# An antibody Fv against a fungal CENP-V/GFA domain

The starting design was an antibody Fv that sat across several strands and neighboring loops of a CENP-V/GFA domain-containing protein from Hortaea werneckii. Every structure and outcome described here was predicted by computer, and none was measured.

Target sequence: MDLKMHATCHCSAITITAKPPTRRMLECQCSVCYRYGAIWAYYPLDEIAIAKKDGIDTRTYAWSKKNIEFHACGNCHCLMYWYPTDPERIKKMAINARMVVEREDLEGVEIFKEGK

Starting design: VH: QVQLPESGPRLVKPSETLSLTCSVSGESISRKSVSWTWIRQHPGKGLEWIGNIDSSGKTDYSPSLKTRLTISIDTSKNQFYLRLNSATAADTAVYYCARIGGIKIINGKDSSTIDVWGQGTTVTVSS VL: DIVMTQSPLSLPVTPGEPASISCRSSQSLLQGNGIDYLDWYLQKPGQSPQLLIYLAFARASGVPDRFSGSGSGTYFTLKISRVEAEDVGVYYCMQTLESPRTFGQGTKVEIK

Here is the predicted structure of the unmutated complex.
């Protein structure tokens, strides 16, 4: 049927549309992800629609090898997703599942912890 | 804060040209990420889209009004305009100017969402 | 032209109760990217319209949490979980997919 999931920051200036996750989600325990408290749902780059309200963009943070950027709403600071710094080399991204509007879209999806 | 006051004659005689000005304040009308629009509302009725113009002067008109309609922009005055020729009583309405503050869609067409409205001006077409 | 049809056209409400307004489009507003190109506006008495919901689900800045939008394709719903006196006015849906831009007829929400 209509397999469609929405995520937004608190102020709704940044929105994401994707299918509900079919793979388990990651609560990454690395030092930056642990501090964010993020739960990552992974997607191919071409399966995500991102909408940004005029005049609002994300603010980014990258560390270590800087293969990915963490994107937070430039207005309300909610951590929305990470995206590769080189999308020709890395063909996936992740949505922060804490931003999903309808929690029912995540029912039955396992969360696992990994990393240190 | 962006504001969009409308101005122009409140009474127009039949067959004459209805002319309105929207004065944009709080931002430049030349912003390429937005477009400008006219909407009208007939007495006791709903909203009707008239047409759009972007900062380059590119227009898109309602087919029902296209033959009588001109929308223009003057970036030096930070204004855009509505001209509707050959006015009739059916053109009596409240006219709003508004901003289409484009929702940018990655991997898709941007949405033409109207995010700022003027306060509206009533134009009556009557002899 | 995409025809937008709202129901009901008049909705008397009691403060504190929920309210629901539907909007149907003659063509799908859903695109391949999963986005529905449908906005909701409120025109309070004596005021110009204001944006409430965009892309069918996203609340505009300053819009209270009691407003929510849902639906996809050709059928959309605006809900008010607990109506307040300030919510009276005429609600319009509008499709943003293609020219000409078209609105629903409006739903007048008023206190019983």
């Amino acid at each position: 049927m209509d397999l469609k999931m929405h995520a937004t920051c608190h102020c709704s200036a940044i929105t994401i549309t994707a299918k509900p996750p079919t793979r388990r989600m990651l609560e990454c325990q690395c030092s930056v992800c642990y501090r964010y408290g993020a739960i990552w749902a992974y997607y191919p780059l071409d399966e995500i629609a991102i909408a940004k309200k005029d005049g609002i963009d994300t603010r980014t943070y990258a560390w270590s090898k800087k293969n990915i950027e963490f994107h937070a709403c430039g207005n309300c600071h909610c951590l929305m997703y990470w995206y590769p710094t080189d999308p020709e080399r890395i063909k996936k991204m992740a949505i922060n599942a804490r931003m999903v509007v309808e929690r029912e879209d995540l029912e039955g999806v396992e969360i696992f912890k990994e990393g240190k | 804060q962006v504001q969009l006051p409308e101005s122009g004659p409140r009474l127009v005689k039949p067959s004459e040209t209805l002319s309105l000005t929207c004065s944009v304040s709080g931002e430049s009308i030349s912003r390429k990420s937005v477009s400008w629009t006219w909407i009208r509302q007939h007495p006791g009725k709903g909203l009707e889209w008239i047409g759009n113009i972007d900062s380059s002067g590119k227009t898109d008109y309602s087919p029902s009004l296209k033959t009588r309609l001109t929308i223009s922009i003057d970036t030096s005055k930070n204004q855009f305009y509505l001209r509707l020729n050959s006015a009739t009583a059916a053109d009596t309405a409240v006219y709003y100017c508004a901003r289409i503050g484009g929702i940018k869609i990655i991997n898709g067409k941007d949405s033409s969402t109207i995010d700022v409205w003027g306060q509206g001006t009533t134009v009556t077409v009557s002899s | 032209d995409i025809v937008m049809t709202q129901s009901p056209l008049s909705l008397p409400v009691t403060p504190g109760e929920p309210a629901s307004i539907s909007c149907r489009s003659s063509q799908s507003l859903l695109q391949g990217n999963g986005i529905d190109y449908l906005d909701w506006y409120l025109q309070k008495p004596g005021q110009s319209p204001q944006l409430l919901i965009y892309l069918a689900f996203a609340r505009a800045s300053g819009v209270p949490d009691r407003f929510s939008g849902s639906g996809s394709g050709t059928y959309f719903t605006l809900k008010i979980s607990r109506v307040e006196a300030e919510d009276v006015g005429v609600y319009y849906c509008m499709q943003t997919l293609e020219s000409p831009r078209t609105f629903g007829q409006g739903t007048k929400v008023e206190i019983k």

Residues are numbered sequentially along each chain, without an antibody numbering scheme.

CDR-H3 ran alongside a target strand, with heavy-chain K104 and I106 making backbone-to-backbone hydrogen bonds to target K52 and I50. Heavy-chain I103, I105 and I106 rested against target K53, A51 and I50, respectively. In CDR-H1, heavy-chain R31 formed a salt bridge with target D54, which also took a hydrogen bond from heavy-chain S33.

Light-chain D36 formed a salt bridge with target K4, and the backbone of light-chain G34 hydrogen-bonded to the same lysine. Light-chain I35 lay against target A49, light-chain F57 covered target H6, T8 and T15, and light-chain Y54 hydrogen-bonded to the backbone of target S12.

Each mutant was compared with the parent sequence, meaning the best design up to that point.

## CDR-L1, CDR-L2 and their neighbors

Heavy-chain I103→V / light-chain F57→P was expected to hurt. Valine offers less reach toward target K53, and proline removes the aromatic ring over target H6, T8 and T15 while constraining the backbone. The mutant could not be placed reliably on the target, and either mutation may have been responsible.

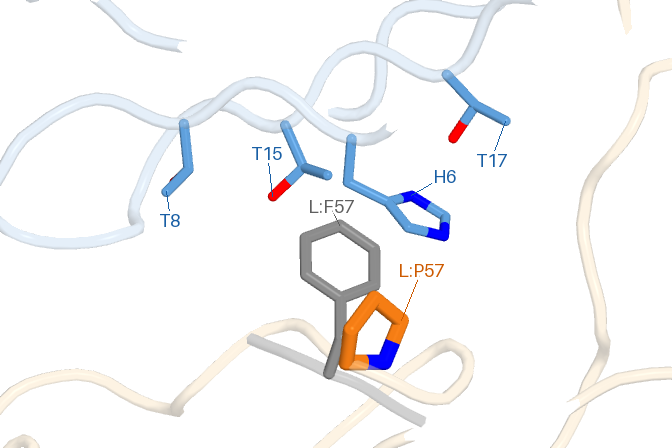
Light-chain F57→P near target H6, T8, T15 and T17, with the old side chain in gray, the new one in orange and the target's residues in blue. Each close-up shows one of several predicted models, with close polar atoms joined by dashes; the text goes by what most predictions agree on, which may be fewer bonds.

Light-chain A58→R was also predicted to hurt. The alanine had only grazed target S12 and T15, and no dependable complex emerged with arginine. A long, charged side chain may be hard to accommodate there.

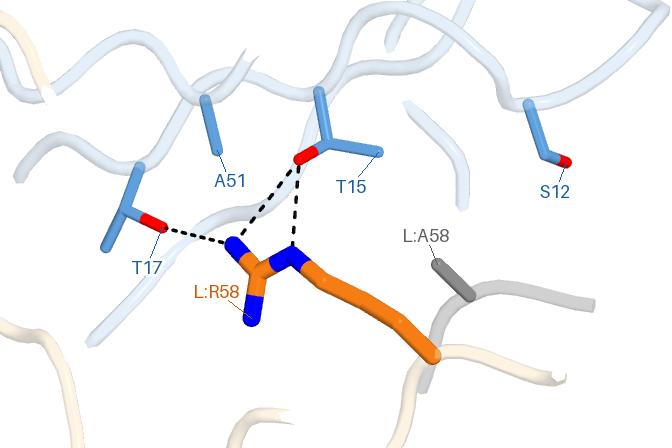
Light-chain A58→R beside target S12, T15, T17 and A51.

For light-chain G34→S / D36→G, the expectation was that binding would suffer. Removing the aspartate took away the salt-bridge partner of target K4, and serine might have disturbed the backbone that bonded to that lysine. The mutant's placement was too uncertain to confirm either explanation.

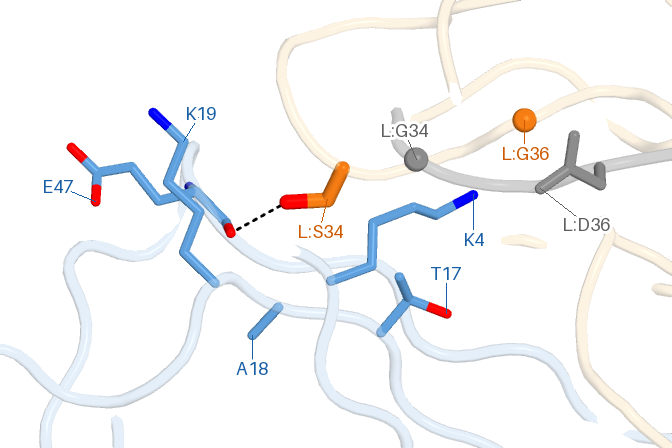
Light-chain G34→S / D36→G with target K4, T17, A18, K19 and E47.

Light-chain I35→S / D36→F came out as likely to hurt, with no clear binding arrangement. The pair gave up both the hydrophobic side chain against target A49 and the negative charge beside target K4, and either loss could have mattered.

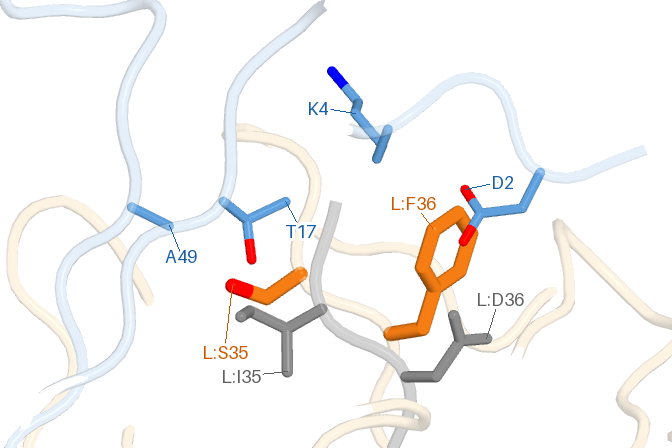
Light-chain I35→S / D36→F near target D2, K4, T17 and A49.

Light-chain R59→Y was expected to hurt as well. The arginine had only brushed target C11 and S12, and the mutant had no trustworthy placement, so the contacts did not explain the result.

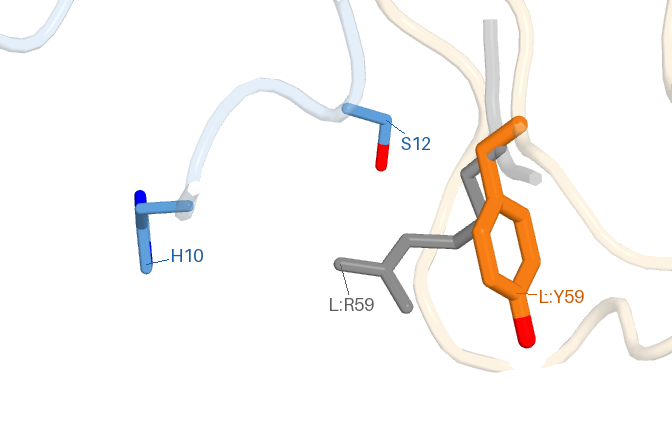
Light-chain R59→Y next to target H10 and S12.

## The heavy chain along target K52 to D54

Heavy-chain S33→H / I103→D was predicted to hurt. Serine had hydrogen-bonded to target D54, and isoleucine had leaned on target K53. An aspartate could in principle pair with that lysine, but it might also be repelled by target D54, and histidine needs more room than serine. Without a reliable complex, these remained possibilities.

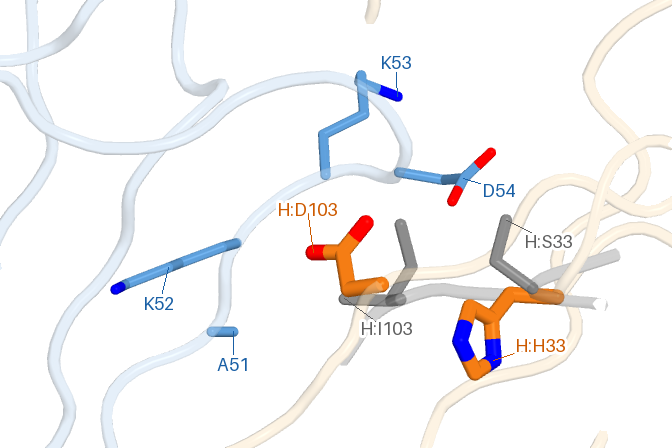
Heavy-chain S33→H / I103→D along target A51, K52, K53 and D54.

With heavy-chain G101→Y / K104→Y, predicted binding declined. The glycine had been at the fringe of target D54, while the lysine's backbone had paired with that of target K52. The mutant's position was unresolved, but two bulky rings may have upset the loop shape needed for that pairing.

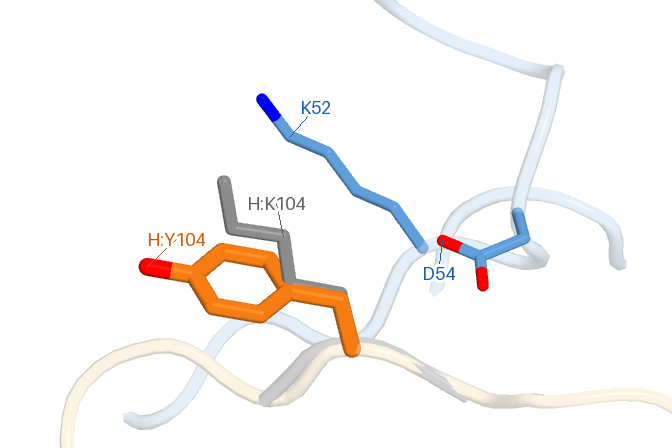
Heavy-chain K104→Y near target K52 and D54.

## CDR-L2 and the adjoining framework

Light-chain F57→L was expected to hurt, and it gave no convincing complex. Leucine is still hydrophobic, which suggested that the surface formed by target H6, T8 and T15 suited the broad, flat shape of phenylalanine.

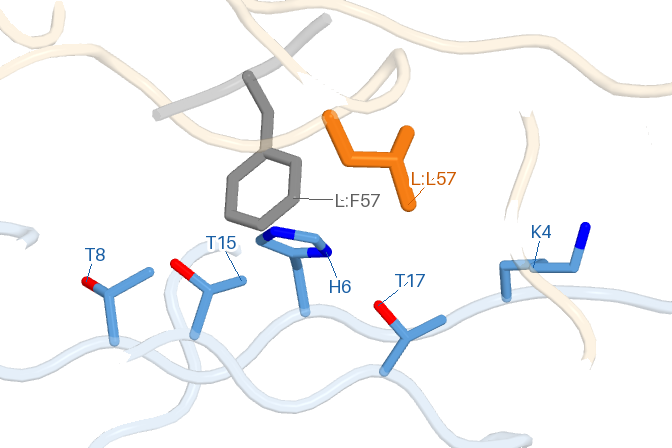
Light-chain F57→L over target K4, H6, T8, T15 and T17.

Light-chain Y54→R was expected to help a great deal. At this framework position, arginine kept the hydrogen bond to the backbone of target S12 and also lay against target K53. Heavy-chain I103 lost its contact with that lysine, while heavy-chain N107 gained a hydrogen bond to the backbone of target L45. Arginine and lysine are both positive, so the benefit may have come from contact between their long side chains or from a shift in how the Fv sat. This mutant became the parent sequence.

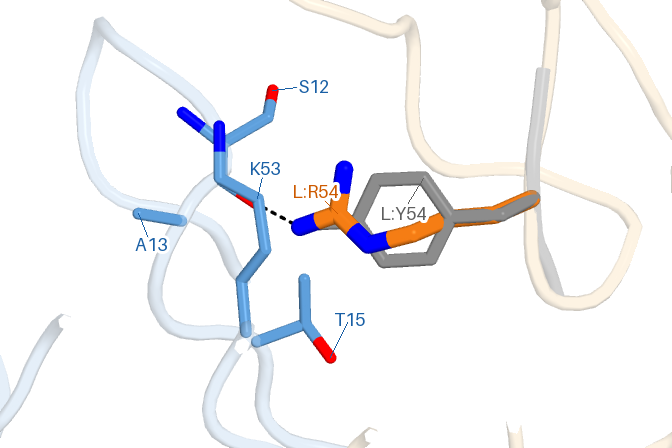
Light-chain Y54→R among target S12, A13, T15 and K53.

## CDR-H1 and CDR-H3

Heavy-chain V34→Y was predicted to hurt badly. Valine had made only marginal contact with target D54, and the mutant could not be positioned with any certainty. So slight a contact hardly explained the loss, though the larger ring might have distorted CDR-H1.

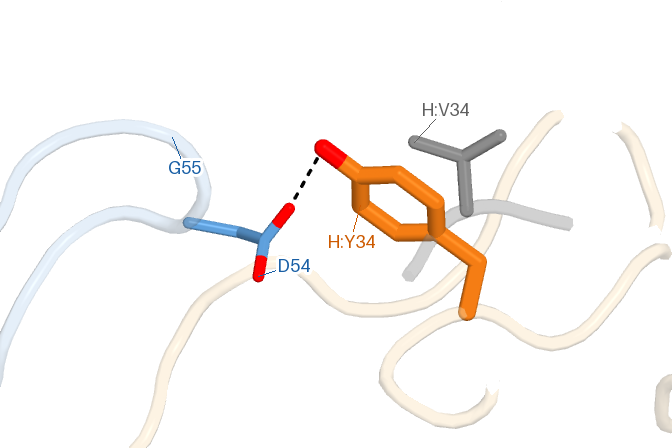
Heavy-chain V34→Y near target D54 and G55.

Heavy-chain K104→Y, this time alone, carried a large predicted penalty and left the binding arrangement undefined. The lysine had bonded to target K52 through backbone atoms that tyrosine also has. The side chain may therefore have mattered through its charge or its influence on loop shape.

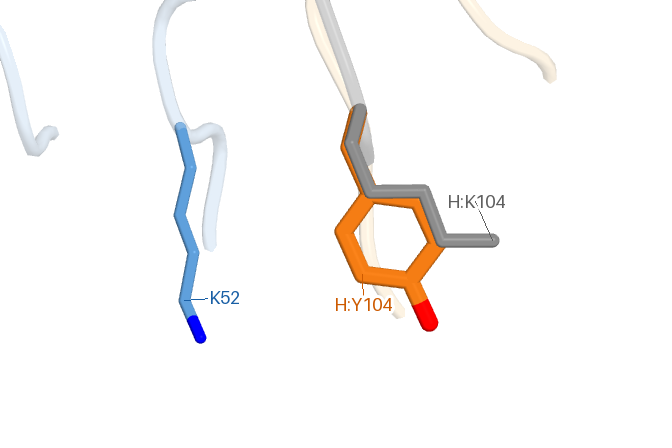
Heavy-chain K104→Y beside target K52.

Heavy-chain T113→D was expected to help. Threonine had made no consistent contact, whereas aspartate formed a salt bridge with target K53. Heavy-chain D115 now paired with that lysine too, heavy-chain S33 settled against target D54, and the backbone of light-chain R59 hydrogen-bonded to target S12. The added negative charge plausibly suited a spot where target K53 and light-chain R54 brought positive charges together. The mutation joined light-chain Y54→R in the parent sequence.

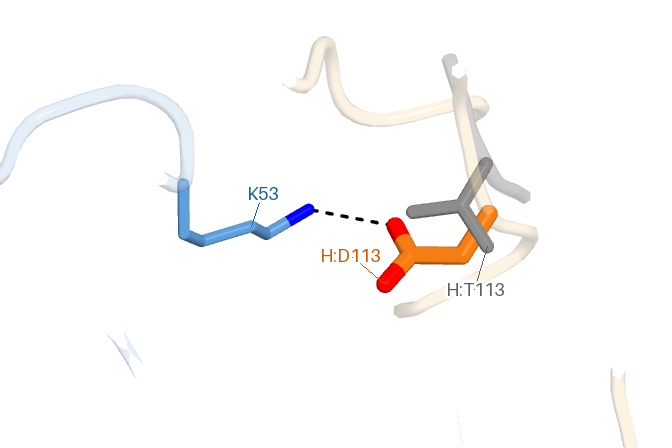
Heavy-chain T113→D with target K53.

Heavy-chain D113→G / light-chain L55→N was predicted to do considerable harm. Glycine removed the newly added partner of target K53, and asparagine put a polar group where leucine had skimmed target T15 and A51. The lost salt bridge was a natural suspect, but the mutations came together and yielded no reliable structure of the complex.

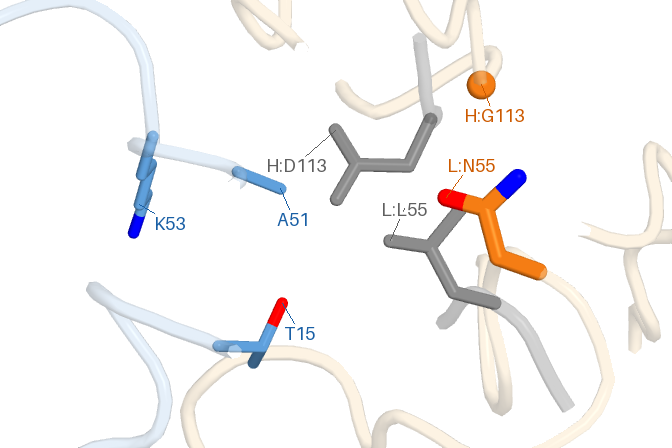
Heavy-chain D113→G / light-chain L55→N around target T15, A51 and K53.

## The surface around target K4, H6 and A49

Light-chain F57→L, repeated in the updated parent sequence, was expected to hurt severely. Leucine touched target K4 and H6 but no longer covered target T8 and T15. A hydrogen bond that the parent sequence made from light-chain S72 to target K4 also disappeared. The close approach of like charges between light-chain R54 and target K53 was relieved, but apparently that could not make up for the losses.

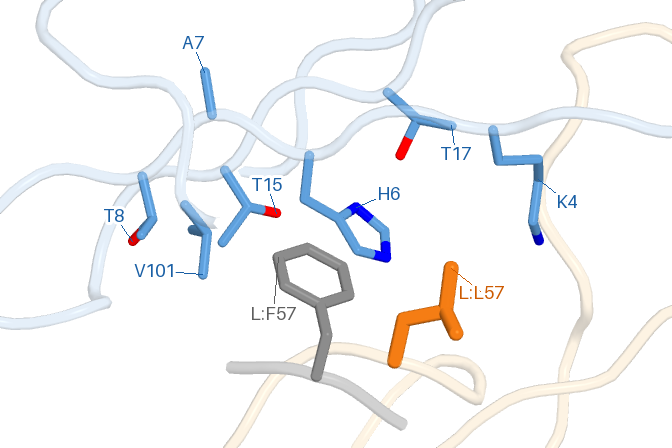
Light-chain F57→L amid target residues including K4, H6, T8 and T15.

Heavy-chain I106→L / light-chain G34→Y was predicted to help. Leucine preserved the backbone pairing and side-chain contact with target I50 and also reached target Y83. Tyrosine kept the backbone hydrogen bond to target K4, spread across target T17, A18, E47, I48 and A49, and hydrogen-bonded to the backbone of target E47. The hydrogen bonds from light-chain R59 to target S12 and from light-chain S72 to target K4 were lost. Broader surface contact probably outweighed them, although neither mutation was tested alone. Both were carried into the parent sequence.

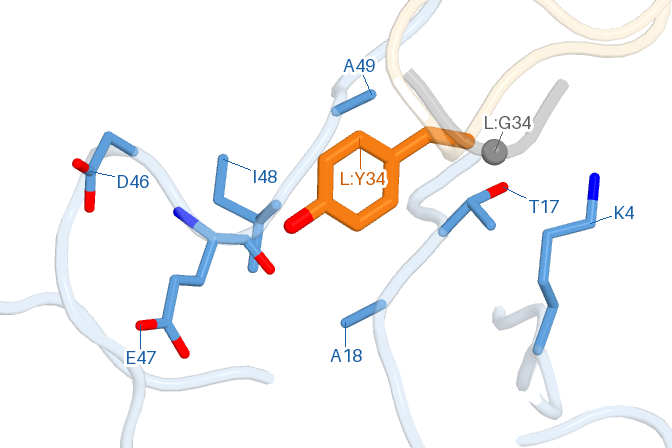
Light-chain G34→Y with target K4, T17, A18 and D46 through A49.

Light-chain Y34→R / L55→F was expected to hurt substantially. Arginine retained the backbone bond to target K4 but left the patch that tyrosine had covered. It lay along target K4 and K19, forming a salt bridge with target D2 while approaching the positive charge of K19. Phenylalanine made firmer contact with target A51 than leucine had.

Elsewhere, heavy-chain I103 replaced light-chain R54 against target K53, and the hydrogen bonds from light-chain R59 and S72 returned. The vacated patch, charge repulsion or the rearrangement at target K53 could each have outweighed these gains, so the cost could not be assigned to one mutation.

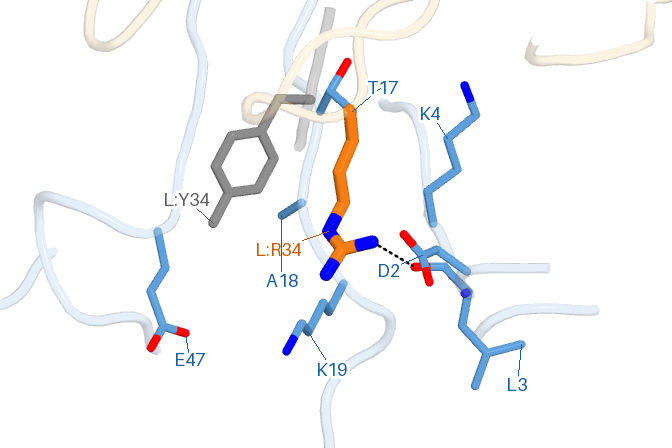
Light-chain Y34→R near target residues including D2, K4, T17, K19 and E47.

## The whole interface

The best design combined heavy-chain I106→L / T113→D with light-chain G34→Y / Y54→R. It was predicted to bind far better than the starting design, and its interface was modelled with confidence.

Final design: VH: QVQLPESGPRLVKPSETLSLTCSVSGESISRKSVSWTWIRQHPGKGLEWIGNIDSSGKTDYSPSLKTRLTISIDTSKNQFYLRLNSATAADTAVYYCARIGGIKILNGKDSSDIDVWGQGTTVTVSS VL: DIVMTQSPLSLPVTPGEPASISCRSSQSLLQGNYIDYLDWYLQKPGQSPQLLIRLAFARASGVPDRFSGSGSGTYFTLKISRVEAEDVGVYYCMQTLESPRTFGQGTKVEIK

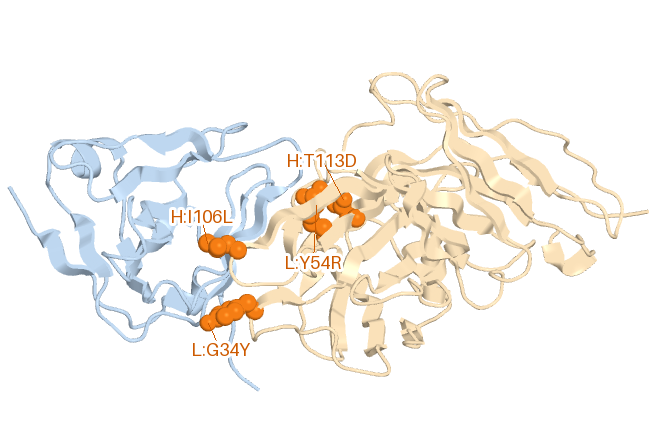
The final complex, with the target in pale blue, the binder in pale orange and the side chains that differ from the start as orange spheres.

The predictions favored a binder whose CDR-H3 paired with the target's backbone, joining heavy-chain G102, K104 and L106 to target D54, K52 and I50. Hydrophobic side chains at heavy-chain 105 and 106 covered target A51, I50 and Y83, while heavy-chain N107 hydrogen-bonded to the backbone of target L45 and I48. Around this core they favored complementary charges: heavy-chain R31 for target D54, heavy-chain D113 and D115 for target K53, and light-chain D36 for target K4.

On the light chain, the models preferred arginine to tyrosine at position 54, against target K53, and phenylalanine to leucine at position 57, over target H6, T8 and T15. The best design also had light-chain I35 on target A49 and a tyrosine at light-chain 34 spanning target T17, A18 and E47 through A49, though that ring shared its credit with heavy-chain L106.

The predictions argued against tyrosine at heavy-chain 34 or 104 or light-chain 59, and against arginine at light-chain 58. They also disfavored every mutant that removed an acidic partner of target K4 or K53, although each of those carried a second mutation.